An arginine stood out on one strand of the target, its long, charged side chain interrupting a run of alanine and isoleucine. The target was an NAD-binding protein from Faecalibaculum rodentium, possibly a single domain of it, and its partner was a 74-residue minibinder. All structures and binding outcomes described here were computed, and none was measured.

Target sequence: MNIVVAGVGKAGHALVRQLDAEGHDVTVIERKSKVLEQTPDYLDVVGLQGSGTDVDVLREARAAKANLVIAATSTDETDIVICLLGRGLGAQRTIARIRNPEFHKSSR

Starting binder: QNKVLFFDDDGESYYAEVDNDGDDDDDGEVDAIFYDENDNEISKEEMEKWFVRTFGLSPKILLLILKFFASDSQ

Modelled complex:
């Protein structure tokens, strides 16, 4: 399965490690190169520096063929945009973190 | 309180409300309330069945997603 994860941070390494261990193809998008460099080298994952709101970055991450796009950035608006762009490119399923209840109502 | 929205291939969503103040992640559990596409509360077992069927991923991945999204507040 092809999975794109935008906004992994340090907290998301356990998720990415388990996805890789279960045989999925994981691409990570992270804005800060320092965060991306903290991904352990033993993980067989592709790392891209950039924004998940950048269509060219999403295309490079193969979002058009992705089975899943996970958006867990620092803002609700960014997470929603990443999911909408991913689906517009062809991603089958998306997962988003939302902190503000008003965005839950808007996403309906 | 963070929410995790899970969108299927038709754009319909289940979701979880996760509570990071009561988080006890050393046991592999996350305090979460799960809801179906009609906002009806569902059990953890129902959510896991839907997630496995819909996403083709293990229940362990569901738990890790919930932990990831519960822990990232700063």
């Amino acid at each position: 399965m092809n999975i794109v994860v935008a906004g992994v941070g340090k907290a998301g390494h356990a998720l990415v490690r388990q996805l890789d261990a279960e045989g999925h193809d994981v691409t990570v998008i992270e804005r800060k190169s320092k965060v991306l460099e903290q991904t352990p080298d033993y993980l067989d994952v592709v790392g891209l520096q950039g924004s998940g709101t950048d269509v060219d970055v999403l295309r490079e991450a193969r979002a058009a063929k992705a089975n899943l796009v996970i958006a867990a950035t620092s803002t609700d608006e960014t997470d929603i945009v990443i999911c909408l762009l991913g689906r517009g490119l062809g991603a089958q399923r998306t997962i988003a973190r939302i902190r503000n209840p008003e965005f839950h109502k808007s996403s309906r | 309180q963070n929410k995790v929205l899970f969108f299927d291939d038709d754009g319909e969503s289940y979701y979880a409300e996760v509570d990071n103040d009561g988080d006890d992640d050393d046991d592999g559990e996350v305090d979460a309330i799960f809801y179906d596409e009609n906002d009806n509360e569902i059990s953890k077992e129902e959510m896991e069945k839907w997630f496995v069927r819909t996403f083709g991923l293990s229940p362990k991945i569901l738990l890790l997603i919930l932990k990831f999204f519960a822990s990232d507040s700063q």

That arginine was Arg97. The binder's first strand paired with the target backbone around it, at Thr94, Ala96 and Ile98. The binder's second helix laid Ile61, Leu64, Ile65 and Phe68 against target Leu15, while its Phe69 reached Arg97 itself. Each mutant was made from, and compared with, the best design so far, called the incumbent.

For the first mutant, K60R+F69M+S73D, the model predicted improved binding. Binder Met69 kept the phenylalanine's contacts with target Ala72, Ile95 and Arg97 but gave up Ile70. Binder Arg60 lay against target Gln18 without the lysine's hydrogen bond, and the new Asp73 only grazed the target. A flexible methionine may have fitted more easily than a ring, although its effect was not isolated. This mutant became the incumbent.

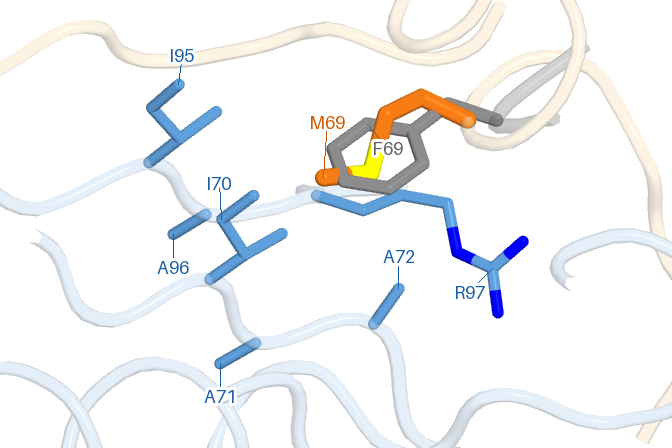
F69M is shown near target Ile70, Ala72, Ile95 and Arg97, with the old side chain gray, the new one orange and target residues blue. These views use one predicted model apiece and draw its polar contacts as dashes; the text goes by what most predictions agree on, which may be fewer bonds.

Relative to the incumbent, F51M+M69F+D73E was predicted to disfavor complex formation strongly. The restored binder Phe69 regained target Ile70 and added Ala96, but Met51 lost a faint contact with target Ile95, and binder Asp8 lost its salt bridge to target Arg93. More packing at position 69 thus did not ensure a better design, and the mutant was discarded.

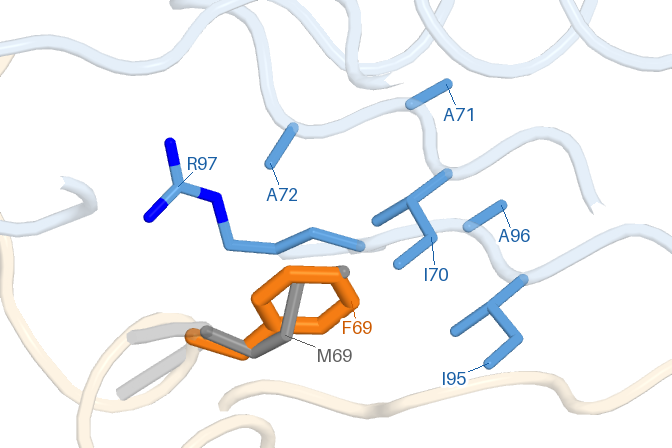
M69F is shown among target Ile70, Ala72, Ile95, Ala96 and Arg97.

The next entry, Q1S+D9E, was computed to be about level with the incumbent, which stayed. The longer binder Glu9 formed a salt bridge with target Arg93 as binder Asp8 lost its own, so one carboxylate apparently stood in for another. Binder residue 1 skimmed target Arg99 in either form.

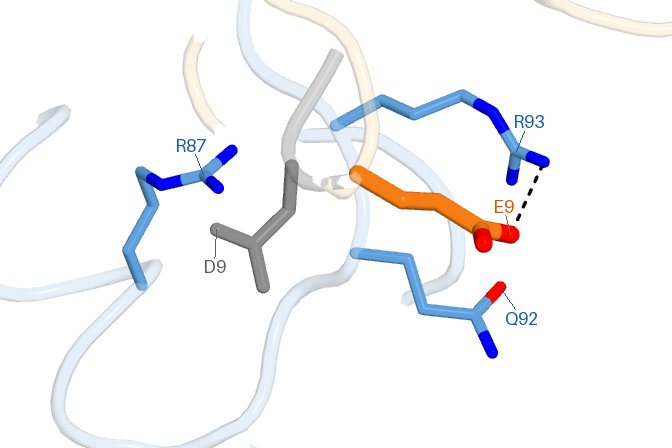
D9E is shown beside target Arg87, Gln92 and Arg93.

The model's output for V4F+F68L was impaired binding. Binder Leu68 still met target Val8, Ala11 and Ala72 but no longer covered Gly12 and Leu15, suggesting that it lacked reach. The strand pairing also changed, with binder Phe4 taking over Lys3's backbone hydrogen bond to target Ile98. Either change could have been costly, and neither was kept.

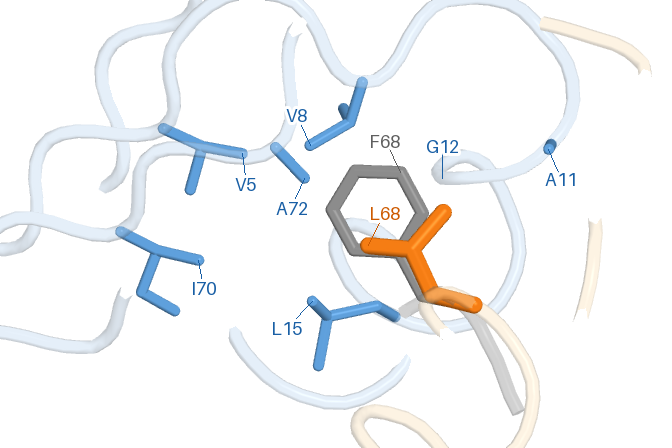
F68L is shown with target Val8, Ala11, Gly12, Leu15 and Ala72.

Against the incumbent, K3R+E37D+Q74E seemed in the model to leave complex formation essentially unaffected. Binder Arg3 preserved the lysine's hydrogen bonds to target Ile98 and His104, which probably explained the tolerance. Binder residue 37 remained marginal, and Glu74 lost the glutamine's contact with target Ser74. The incumbent was retained.

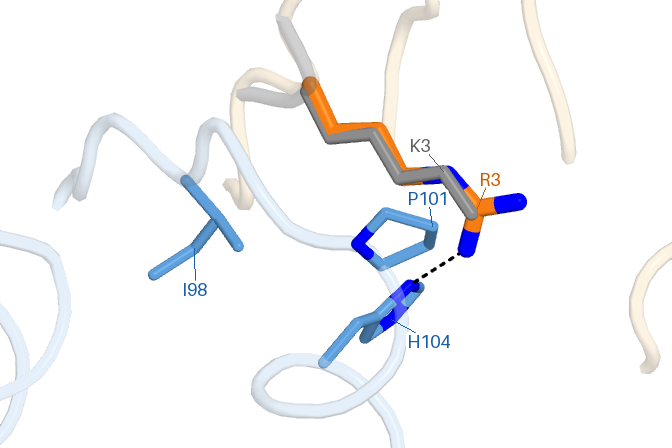
K3R is shown next to target Ile98, Pro101 and His104.

The mutant F6M+D9Y+F55V registered a large predicted regression and was dropped. Binder Phe55 had spanned target Leu68, Arg93 and Ile95, whereas the small valine reached only Leu68. Binder Tyr9 lost the backbone pairing with target Gln92, while Met6 still rested on target Ile95. Reduced hydrophobic cover and a disturbed loop were both plausible causes.

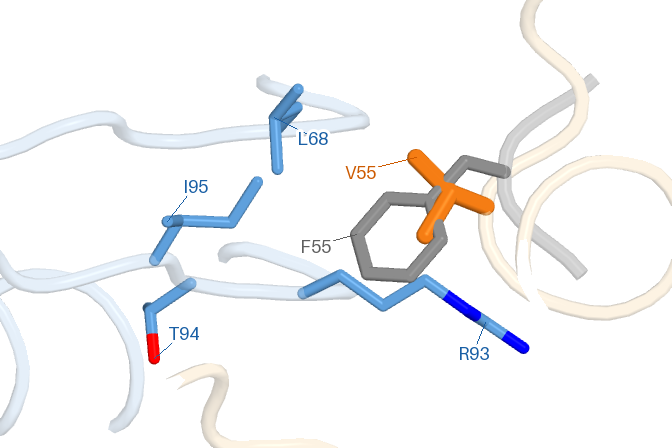
F55V is shown against target Leu68, Arg93 and Ile95.

For F6V+F7W, the model returned greatly impaired binding. Binder Phe7 had paired with the backbone of target Thr94, but Trp7 lost that bond and lay on target Ile95. Binder residue 6 moved from target Ile95 to Ala96 and Ile98. The new side chains appeared to have pushed the strand out of register, and the incumbent stood.

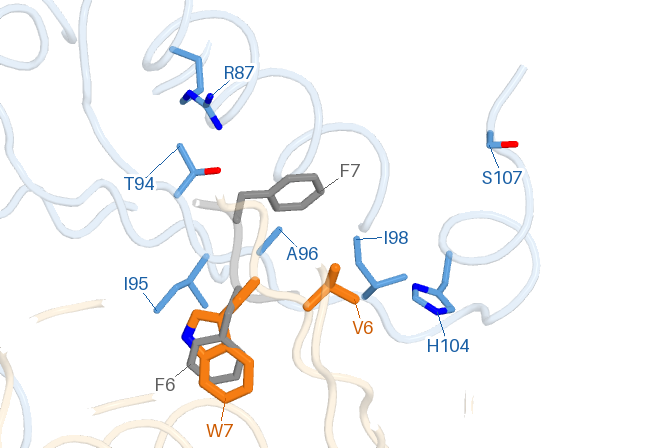
F6V+F7W is shown along target Thr94, Ile95, Ala96 and Ile98.

Compared with the incumbent, D26E+G28A+F68R was expected to favor complex formation. Binder Arg68 retained most of the phenylalanine's packing and added hydrogen bonds to the backbone of target Gly7, Val8 and Ala72. Arginine can offer a hydrocarbon stem to nonpolar neighbors and a guanidinium tip to carbonyl oxygens, which may have offset the like charge of nearby target Arg97. Binder Glu26, unlike the shorter aspartate, reached target Ala14 and formed a salt bridge with Arg17. Binder Ala28 made no lasting contact. All three substitutions were carried forward.

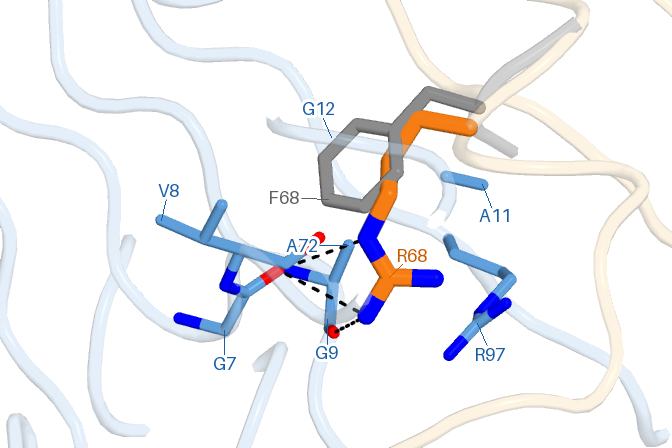
F68R is shown among target Gly7, Val8, Ala11, Gly12, Ala72 and Arg97.

The entry E12L+G22D was a predicted improvement and became the incumbent. Binder Glu12 had found no stable partner, but leucine settled against target Ser107, as did binder Phe7. The two may have formed a small nonpolar patch over that part of the target helix. Binder Asp22 had no steady contact, although an indirect contribution could not be excluded.

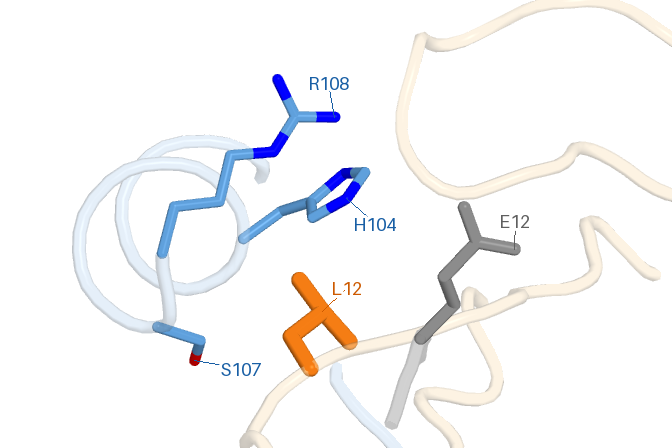
E12L is shown near target His104, Ser107 and Arg108, with the old binder laid onto the new pose.

Modelling of L5V+Y15S+E26Q indicated impaired binding, and the mutant was set aside. Binder Val5 kept its backbone bond to target Ala96 but lost the leucine's packing on Ile98 and His104. Binder Ser15 lost the tyrosine's contact with the same histidine, and neutral Gln26 gave up the salt bridge to target Arg17. Each substitution removed something, so none could be singled out.

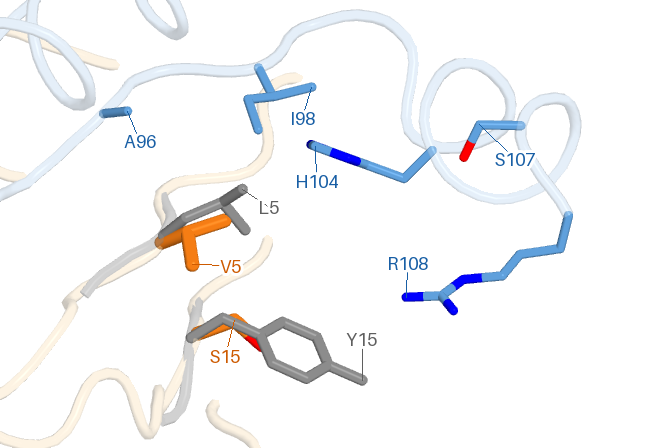
L5V+Y15S is shown with target Ala96, Ile98 and His104.

Relative to the incumbent, R68K+S71T appeared in the model to disfavor complex formation. Binder Lys68 still donated hydrogen bonds to target Gly7 and Val8, but not to Ala72, suggesting that arginine's broad tip mattered beyond its charge. Binder Thr71 added a contact with target Ala11, while binder Leu12 slipped off target Ser107. Neither substitution was adopted.

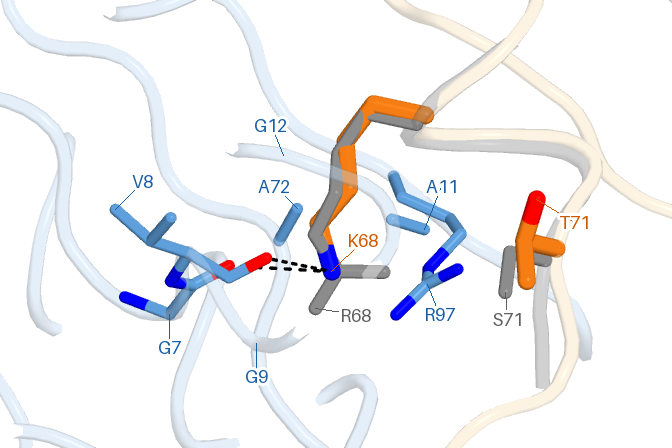
R68K+S71T is shown beside target Gly7, Val8, Ala11, Ala72 and Arg97.

The mutant F7W+F51W+M69Y was computed to fall far behind the incumbent. The whole binder shifted. Its Trp7 reached target Ile80, Cys83 and Leu84 and paired with Ala96 instead of Thr94, while its Lys3 lost the backbone bond to target Ile98. Binder Trp51 settled on target Ile95, and Tyr69 left target Ala72 for Lys10 and Ala11. The added bulk probably could not be housed in the original pose, and the mutant was rejected.

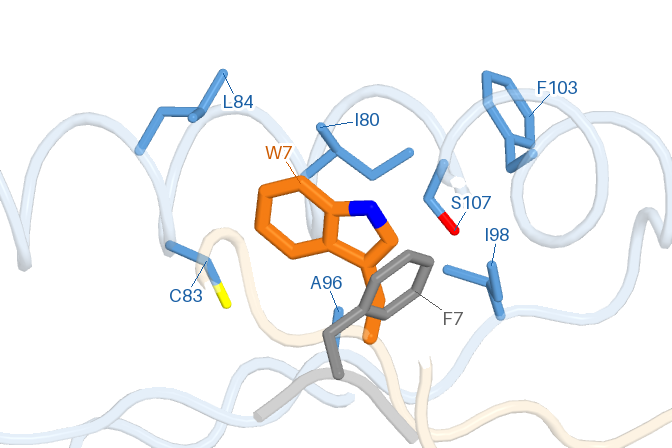
F7W is shown near target Ile80, Cys83, Leu84 and Ala96, with the old binder laid onto the new pose.

The prediction for D10E+Y15T+M69Y was severely impaired binding. Binder Tyr69 packed more widely than methionine and hydrogen-bonded to the backbone of target Ala71 and Ile95, while Glu10 merely brushed target Arg87. However, target His104 lost both the packing of binder Tyr15 and its hydrogen bond with binder Lys3. Those losses may have mattered, but the contacts did not fully explain so large a decline. The incumbent remained.

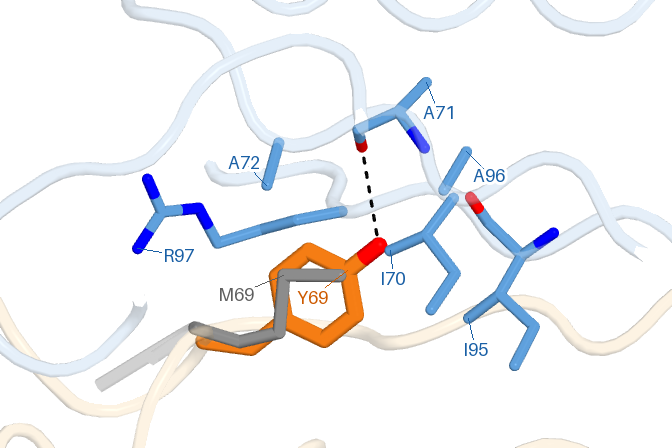
M69Y is shown among target Ala71, Ala72, Ile95 and Arg97.

Set against the incumbent, K3E+T54M+I61A was predicted to disfavor complex formation and was not kept. Binder Ile61 had nestled among target Leu15, Gln18, Leu19 and Glu22, which alanine scarcely reached, probably leaving the surface underfilled. Binder Glu3 kept the lysine's hydrogen bonds but not its packing on target Ile98 and His104, and binder Met54 lost packing on target Arg93.

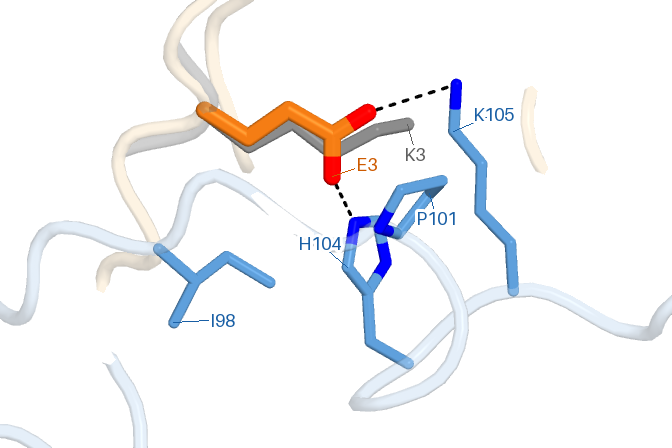
K3E is shown with target Ile98, Pro101, His104 and Lys105.

The entry F7S+I61S+S71F was a modelled regression, leaving the incumbent in place. Binder Ser7 maintained the backbone pairing with target Thr94 but lost the ring's packing on Thr94 and Ser107. Binder Ser61 exchanged broad packing for a hydrogen bond to target Glu22. A new contact between binder Phe71 and target Ala11 apparently did not repay the lost nonpolar surface.

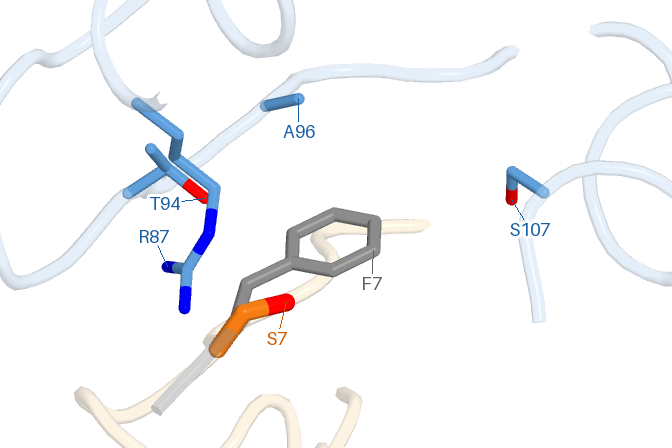
F7S is shown near target Arg87, Thr94, Ala96 and Ser107.

For L12Q+E26Q, the model reported impaired binding. Binder Gln12 lost the leucine's contact with target Ser107. Binder Gln26 still lay on target Ala14 but, lacking a charge, made no salt bridge with Arg17. The result was consistent with a role for either interaction without separating them, and the mutant was discarded.

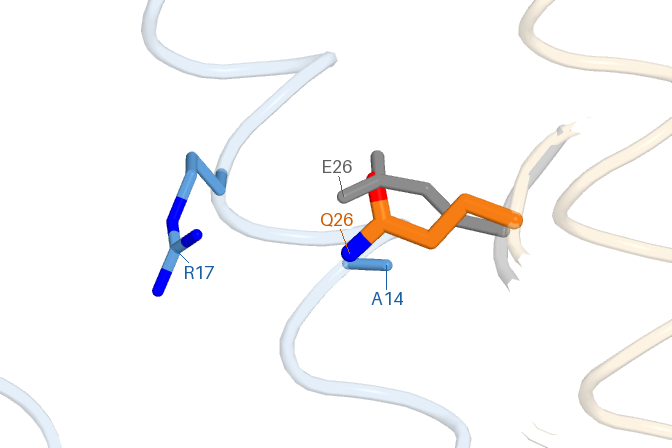
E26Q is shown beside target Ala14 and Arg17.

The best design overall was therefore the incumbent established by E12L+G22D. It carried E12L+G22D+D26E+G28A+K60R+F68R+F69M+S73D, had a confidently modelled interface, and was predicted to bind far better than the starting design.

Final binder: QNKVLFFDDDGLSYYAEVDNDDDDDEDAEVDAIFYDENDNEISKEEMEKWFVRTFGLSPRILLLILKRMASDDQ

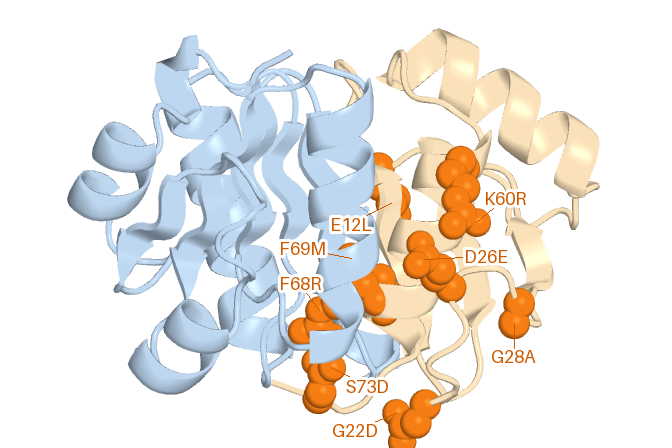
The final complex is shown with the target pale blue, the binder pale orange and the side chains that differ from the start as orange spheres.

Because substitutions always came in groups, the preferences of single positions remained inferences. The predictions favored a binder strand held in register, with residues 3, 5 and 7 paired to target Ile98, Ala96 and Thr94. They favored lysine or arginine at binder position 3, substantial side chains such as Leu5 and Tyr15 against target His104, and nonpolar Phe7 and Leu12 near target Ser107. Binder Phe55 and Ile61 supplied hydrophobic bulk against target Ile95 and Leu15, respectively. Acidic residues suited the target's arginines, with binder Glu26 facing Arg17 and aspartate or glutamate at position 9 facing Arg93.

At the end of the binder's second helix, the predictions favored arginine at 68, able to pack and hydrogen-bond at the target's glycine-rich loop, and flexible methionine at 69 beside target Arg97. They disfavored mutants that shrank binder positions 5, 7, 15, 55 or 61, neutralized Glu26, or introduced tryptophan at 7 or tyrosine at 69, even when those larger rings made new contacts.